# Mutating a minibinder against a fungal carrier domain

The target is the carrier domain of atrochrysone carboxylic acid synthase from Aspergillus terreus.

Target sequence: VDSNSTAARALALVAKEAGMEVTDLQDDAIFANLGVDSLMSLVIAEKFREELGVVVAGSLFLEYPTVGDLKSWLLEYY

Starting binder sequence: SNYSEGEAIEIFNETRSNLIGAVDNFLIKKRAGTLTLEEGEDALRDGQEAYKLGKAVQDVLPNMTKLDIRSAEKLIEAAEDWIAAVQ

Here is the predicted structure of the unmutated complex.
């Protein structure tokens, strides 16, 4: 089964903004340990809304601390 | 530019540090429902200062300041919206 295209697109945006590869975004990876800070969180939340139609607060990585948390939420609601 | 590369890097590092602190304080307390009006106004001021400083060294460090300038814009917008909503 292909990954959810919204979830895959979302992870690509995170990787692009954070300056890393999508392969760095393993399910158990913690965004804070990957270097995703609150500045990136604000910008990523805007890009999710503008480019994907995904509505999240600017505190999204407080809500979804790991990649798996974010993926599970995206798969459930988008 | 008014700044050498070394001077611009020092300004950038301090600006990045201050902006991260401002964004963290704003987002954490807003989420918890404990943000005061003074703190919202502080976040607005801190965002505006970070924007100004990022722009001031942007010509020397265009790639390094891109995130700071963009996130400062978003902090300013978020702080303004929050302040308007609580008054």
């Amino acid at each position: 089964v292909d990954s959810n295209s919204t979830a895959a697109r979302a992870l690509a945006l995170v990787a692009k903004e954070a300056g890393m590869e999508v392969t760095d975004l393993q399910d158990d990876a913690i965004f804070a340990n990957l270097g995703v800070d609150s500045l990136m969180s604000l910008v990523i939340a805007e890009k999710f809304r503008e480019e994907l139609g995904v509505v999240v607060a600017g505190s999204l990585f407080l809500e979804y601390p790991t990649v798996g948390d974010l993926k599970s939420w995206l798969l459930e609601y988008y | 530019s008014n700044y050498s590369e070394g001077e611009a890097i020092e300004i950038f590092n301090e600006t990045r540090s201050n902006l991260i602190g401002a964004v963290d304080n704003f987002l954490i307390k807003k989420r918890a429902g404990t943000l005061t009006l003074e703190e919202g106004e502080d976040a607005l001021r801190d965002g505006q200062e970070a924007y100004k400083l990022g722009k001031a060294v942007q010509d020397v460090l265009p790639n390094m300041t891109k995130l700071d300038i963009r996130s400062a814009e978003k902090l300013i917008e978020a702080a303004e919206d929050w302040i308007a909503a609580v008054q």

However plausible they look, the structures and binding effects here are all computed, not measured.

## 1. Leu27Tyr

Leu27, on binder helix 1, rests against target Leu42 and Gly58. Benchmarked against the starting sequence, the Leu27Tyr variant ranks lower for predicted binding. No reliable pose emerges, though the ring may be too bulky in this setting. The start remains the parent sequence, which is replaced only when a variant outranks it.

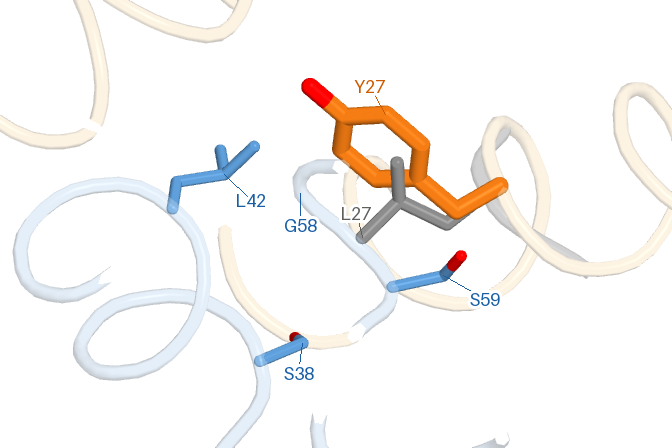
Leu27Tyr laid onto the parent's pose near target Ser38, Leu42, Gly58 and Ser59, with the old side chain gray, the new one orange and target residues blue. Dashes in these pictures mark polar contacts in a single prediction; the text counts only contacts that most of the models share.

## 2. Arg16Trp and Leu19Val

On helix 1, binder Arg16 grazes target Leu39, while binder Leu19 packs against it. Predicted binding by this variant trails that of the parent sequence. Its placement is uncertain. Valine may fall short of Leu39, but the tryptophan could equally be responsible.

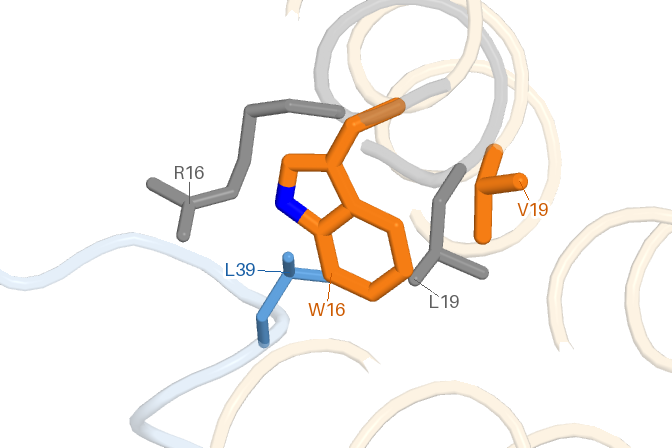
Arg16Trp and Leu19Val laid onto the parent's pose beside target Leu39.

## 3. Arg16Val and Asp24Asn

Binder Arg16 only brushes target Leu39, whereas binder Asp24 hydrogen-bonds to target Ser38. With both mutated, the computed verdict is that binding worsens. There is no dependable pose. An amide may accept the serine's hydrogen bond less well than a carboxylate, though neither mutation is tested alone.

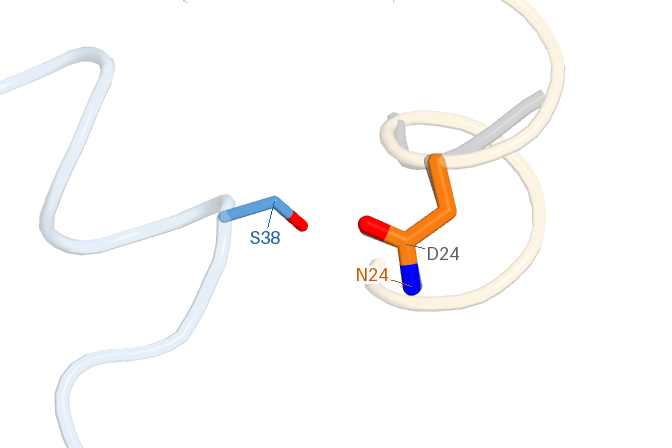
Asp24Asn superimposed on the parent's pose beside target Ser38.

## 4. Arg31Leu

Arg31, further along binder helix 1, leans on target Glu63 and forms a salt bridge with it. Arg31Leu is a large predicted gain for binding and joins the parent sequence. The leucine still touches Glu63 and also reaches target Leu62. Covering that nonpolar side chain is probably worth more than an ion pair that must compete with water.

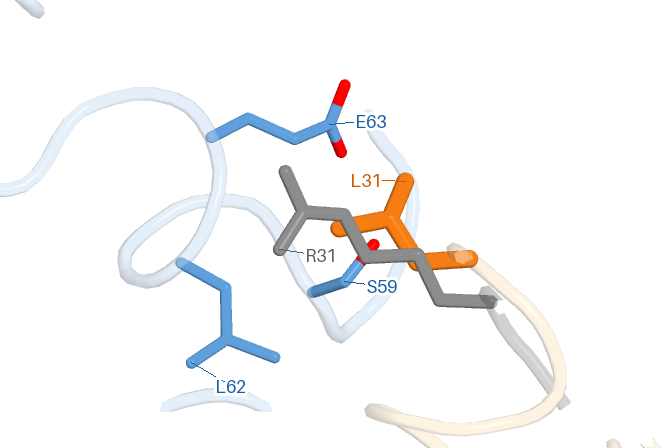
Arg31Leu with target Ser59, Leu62 and Glu63.

## 5. Leu27Phe

Binder Leu27 now contacts target Leu42, Gly58 and Ser59. The Leu27Phe mutation sharply decreases the binder's predicted affinity. Phenylalanine keeps the first two contacts but loses Ser59, suggesting that a rigid ring settles poorly against this target loop in the present background.

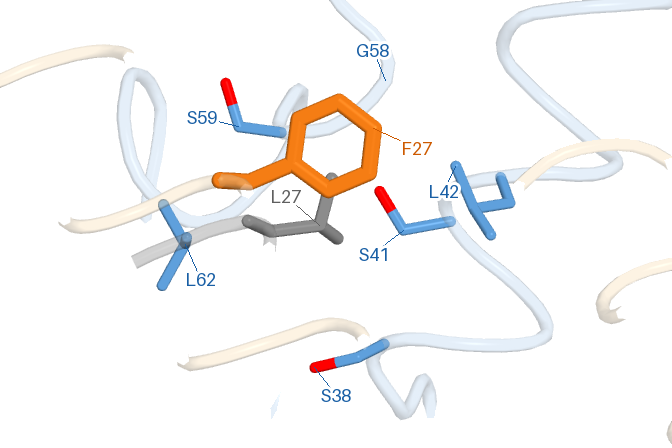
Leu27Phe with target residues including Leu42, Gly58 and Ser59.

## 6. Lys74Asn

Lys74, on binder helix 3, lies against target Leu42 and makes a salt bridge with target Glu46. The complex bearing Lys74Asn is predicted to be far looser than the parent's. Asparagine hydrogen-bonds to Glu46 and the Leu42 backbone, and still touches Leu42. These bonds apparently cannot make up for losing lysine's charge and long aliphatic stem.

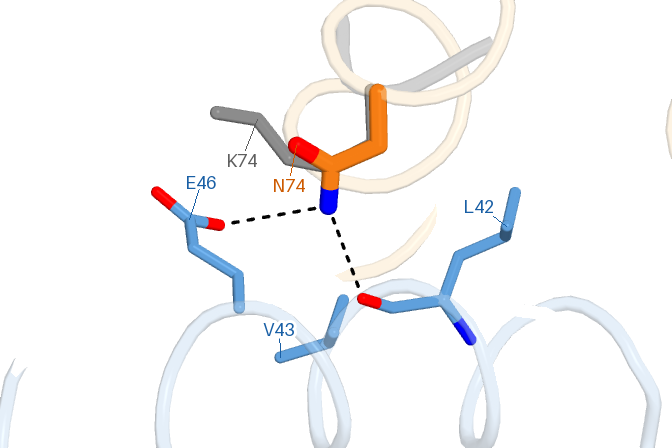
Lys74Asn with target Leu42, Val43 and Glu46.

## 7. Asp68Trp

Asp68, on binder helix 3, scarcely reaches target Leu39. Against the parent sequence, Asp68Trp ranks far lower for predicted binding. The tryptophan finds no lasting partner, although contacts appear elsewhere, including a salt bridge from binder Arg16 to target Asp37. The contacts do not explain the loss.

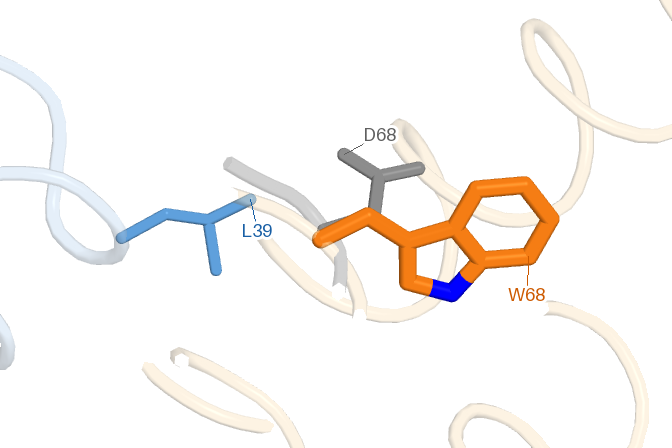
Asp68Trp with target Leu39.

## 8. Ser71Ala

Ser71, on binder helix 3, sits against target Leu39. Predicted binding by Ser71Ala resembles that of the parent sequence, so serine stays. Alanine preserves the contact, which suggests that the hydroxyl is dispensable.

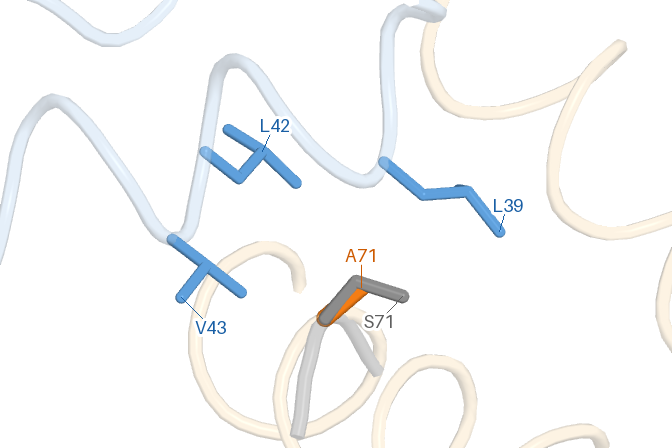
Ser71Ala with target Leu39, Leu42 and Val43.

## 9. Leu75Phe

Leu75, on binder helix 3, makes only glancing contact with target Leu42. The computed verdict on Leu75Phe is improved binding, and the mutation is carried forward. The ring is just as peripheral, and binder Leu27 loses its contact with Leu42. Packing within the binder may shift, but the interface offers no clear explanation.

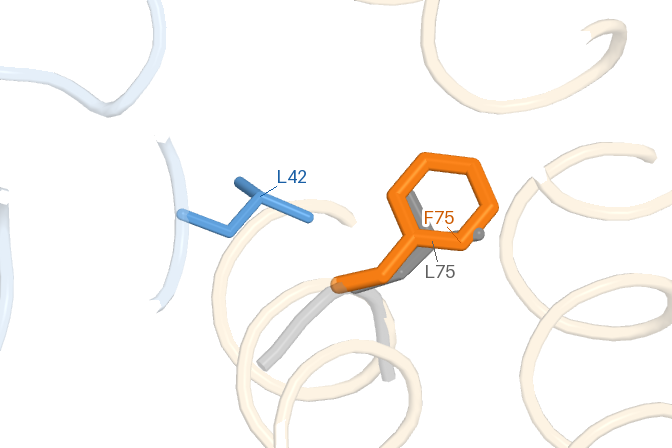
Leu75Phe with target Leu42.

## 10. Arg16Gly and Lys74Tyr

In the current parent, binder Arg16 touches target Leu39, and binder Lys74 pairs with target Glu46. The double mutation is a large predicted loss for binding, with no trustworthy pose. Glycine may destabilize helix 1, and tyrosine gives up the charge for a bulky ring. Either could contribute.

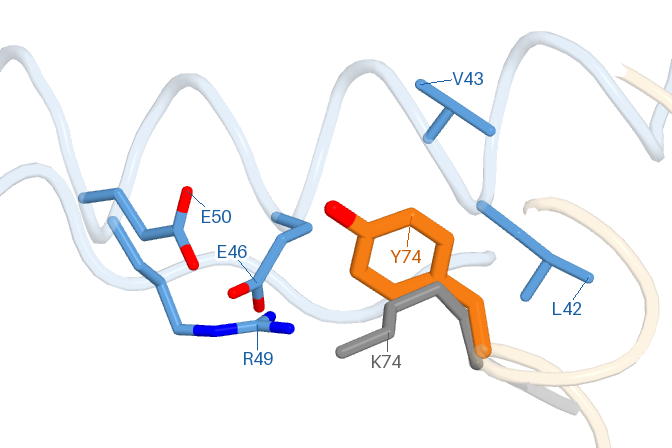
Lys74Tyr laid onto the parent's pose near target Leu42, Val43, Glu46, Arg49 and Glu50.

## 11. Val23His

Val23, on binder helix 1, nestles among target Ser38, Leu39 and Leu42. Val23His greatly decreases predicted affinity. The variant cannot be placed with confidence, but a larger, polar imidazole probably fits badly where a compact nonpolar group sat.

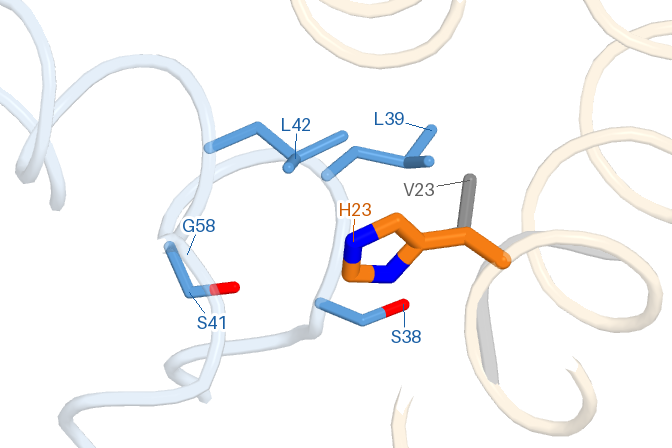
Val23His superimposed on the parent's pose near target residues including Ser38, Leu39 and Leu42.

## 12. Leu27Tyr and Lys74Leu

Binder Leu27 touches target Gly58 and Ser59, while binder Lys74 holds its salt bridge to target Glu46. With both mutated, the complex is predicted to be tighter, and the pair enters the parent sequence.

Tyr27 keeps the loop contacts and adds target Leu42, while Leu74 spreads over target Leu42, Val43 and Glu46. Nonpolar packing again seems to compensate for a salt bridge. Since Leu27Tyr alone ranks lower in the starting sequence, either its effect depends on the surrounding mutations or Leu74 outweighs its cost.

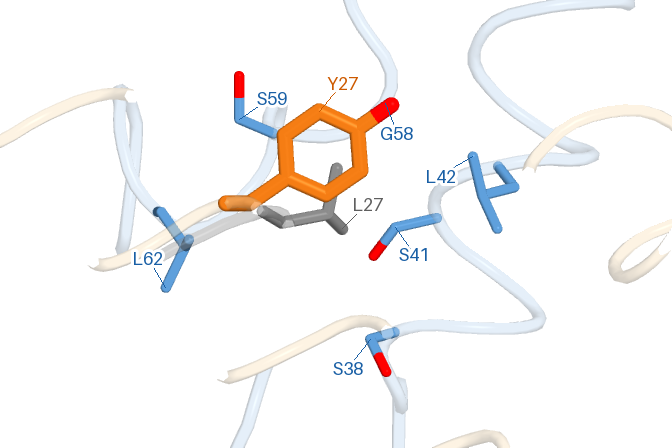
Leu27Tyr with target residues including Leu42, Gly58 and Ser59.

## 13. Leu74Asp

Binder Leu74 covers target Leu42, Val43 and Glu46. Compared with the parent sequence, Leu74Asp ranks far lower for predicted binding. Aspartate loses Val43 and puts a negative charge beside Glu46, whose salt bridge to binder Arg70 disappears. Repulsion and poorer packing probably act together.

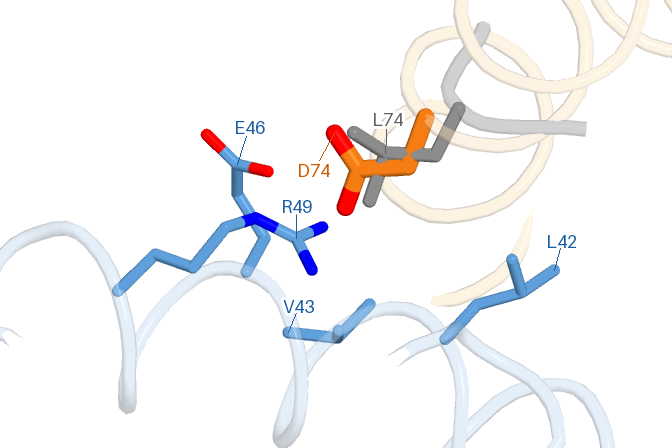
Leu74Asp with target Leu42, Val43, Glu46 and Arg49.

## 14. Leu74Met

The same binder leucine, spanning target Leu42, Val43 and Glu46, now becomes methionine. Predicted binding trails that of the parent sequence. Methionine retains Leu42 and Glu46 but misses Val43. Hydrophobicity alone seems insufficient, and leucine's branched shape may fill the site better than a flexible chain.

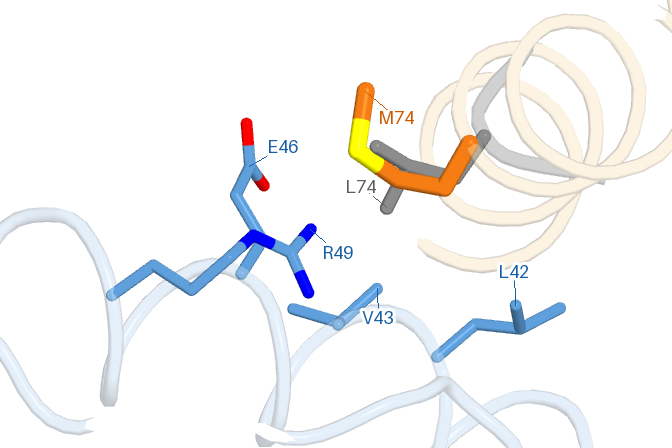
Leu74Met with target Leu42, Val43, Glu46 and Arg49.

## 15. Leu67Arg and Ser71Ala

On helix 3, binder Leu67 contacts target Leu39, Met40 and Val43, and binder Ser71 contacts target Leu39 and Leu42. Computed binding holds steady with both mutated, and neither change is kept. Arg67 retains Met40 and Val43 and reaches target Glu17 through a salt bridge and a backbone hydrogen bond, while Ala71 touches only Leu39. The new polar contacts may simply offset the lost packing.

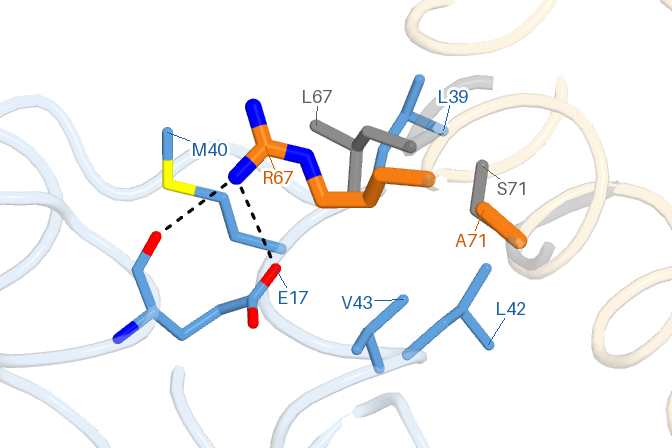
Leu67Arg and Ser71Ala with target Glu17, Leu39, Met40, Leu42 and Val43.

## 16. Arg70Trp and Ser71Leu

Binder Arg70 rests on target Val43 and pairs with target Glu46, while binder Ser71 faces target Leu39 and Leu42. Together these mutations are a large predicted loss for binding. No convincing pose results, so the missing charge and crowding by two larger side chains both remain possible causes.

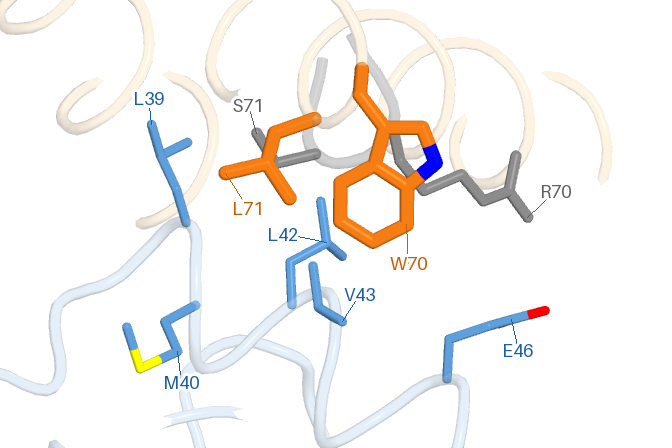
Arg70Trp and Ser71Leu with target Leu39, Met40, Leu42, Val43 and Glu46.

## 17. Asp68Met and Ser71Val

Binder Asp68 skims target Leu39, and binder Ser71 abuts target Leu39 and Leu42. The two mutations strongly decrease predicted affinity. Met68 makes no stable contact, and Val71 keeps serine's partners, but binder Ile20, Ile28 and Leu67 lose target Asp37, Leu62 and Leu39, respectively. Valine may wedge the surfaces apart, although Asp68Trp suggests that losing the aspartate could be enough.

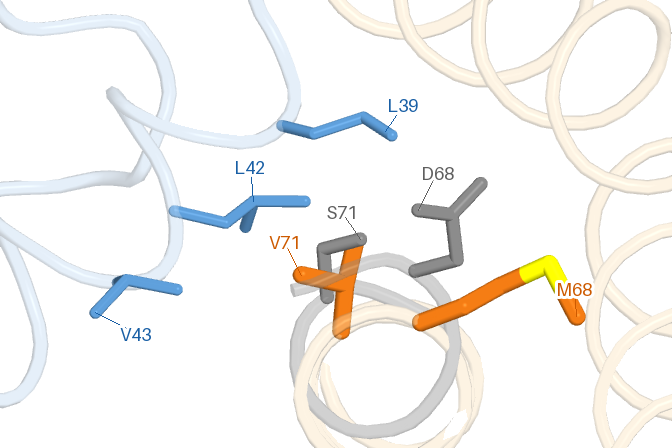
Asp68Met and Ser71Val with target Leu39, Leu42 and Val43.

## 18. Tyr27Phe and Ser71Ala

Binder Tyr27 lies across target Leu42, Gly58 and Ser59, and binder Ser71 meets target Leu39 and Leu42. The doubly mutated complex is expected to be about as tight as the parent's, and the parent sequence stands. Phe27 keeps tyrosine's contacts and Ala71 keeps Leu39, so neither hydroxyl appears essential. The contrast with Leu27Phe in variant 5 suggests that tolerance of a ring depends on its neighbors.

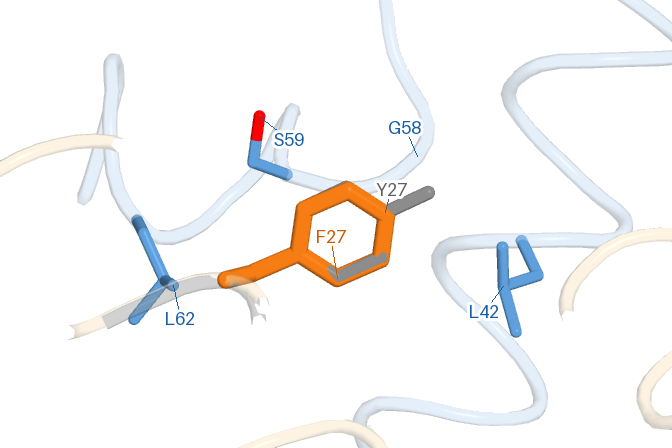
Tyr27Phe with target Leu42, Gly58, Ser59 and Leu62.

## 19. Val23Ser and Ser71Tyr

Binder Val23 touches target Ser38 and Leu42, and binder Ser71 touches target Leu39 and Leu42. Predicted binding by this variant falls far behind that of the parent sequence. The pose is unresolved. Serine plausibly removes nonpolar packing while tyrosine overfills a tight space, but their effects cannot be separated.

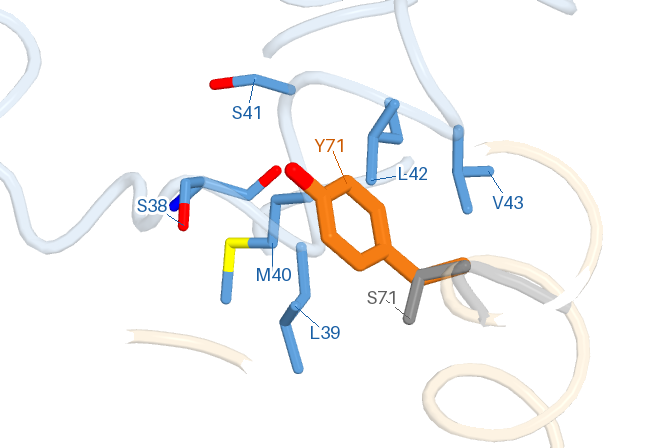
Ser71Tyr laid onto the parent's pose near target residues including Leu39, Leu42 and Val43.

## The best design and what the target wants

The best design is variant 12, which carries Leu27Tyr, Arg31Leu, Lys74Leu and Leu75Phe. It ranks far above the start for predicted binding, and its interface is confidently modelled.

Final sequence: SNYSEGEAIEIFNETRSNLIGAVDNFYIKKLAGTLTLEEGEDALRDGQEAYKLGKAVQDVLPNMTKLDIRSAELFIEAAEDWIAAVQ

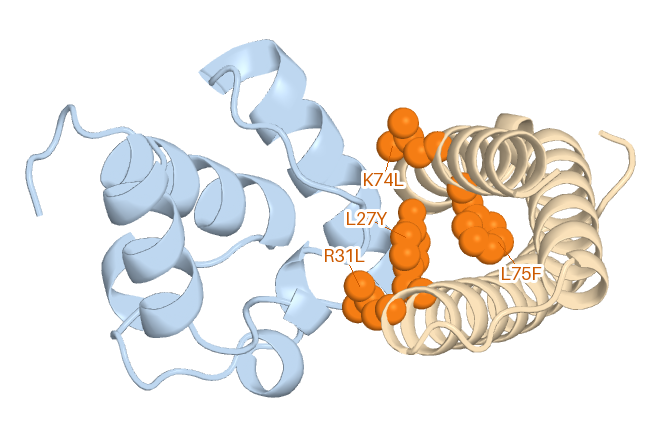
The final complex, with the target pale blue, the binder pale orange and side chains that differ from the start as orange spheres.

The predictions favor a largely nonpolar face, built from binder helices 1 and 3, around target Leu39, Leu42 and Val43. On helix 1, Leu19 and Ile20 cover target Leu39, compact Val23 meets target Leu42, and Asp24 hydrogen-bonds to target Ser38. Binder Ile28 and Leu31 extend the face to target Leu62, with leucine strongly preferred to arginine at position 31. A ring at position 27 fares well only in variants that also carry Leu74 and Phe75.

On helix 3, the predictions favor leucine at position 74 and a small serine or alanine at 71, with Arg70 still paired to target Glu46. Position 67 accepts leucine or, at least alongside Ala71, arginine. Asp68 and Phe75 are preferred for reasons their contacts do not reveal. The changes to avoid are a short polar or acidic residue at position 74, a polar residue at 23, and probably extra bulk at 71, although that is tested only alongside other mutations.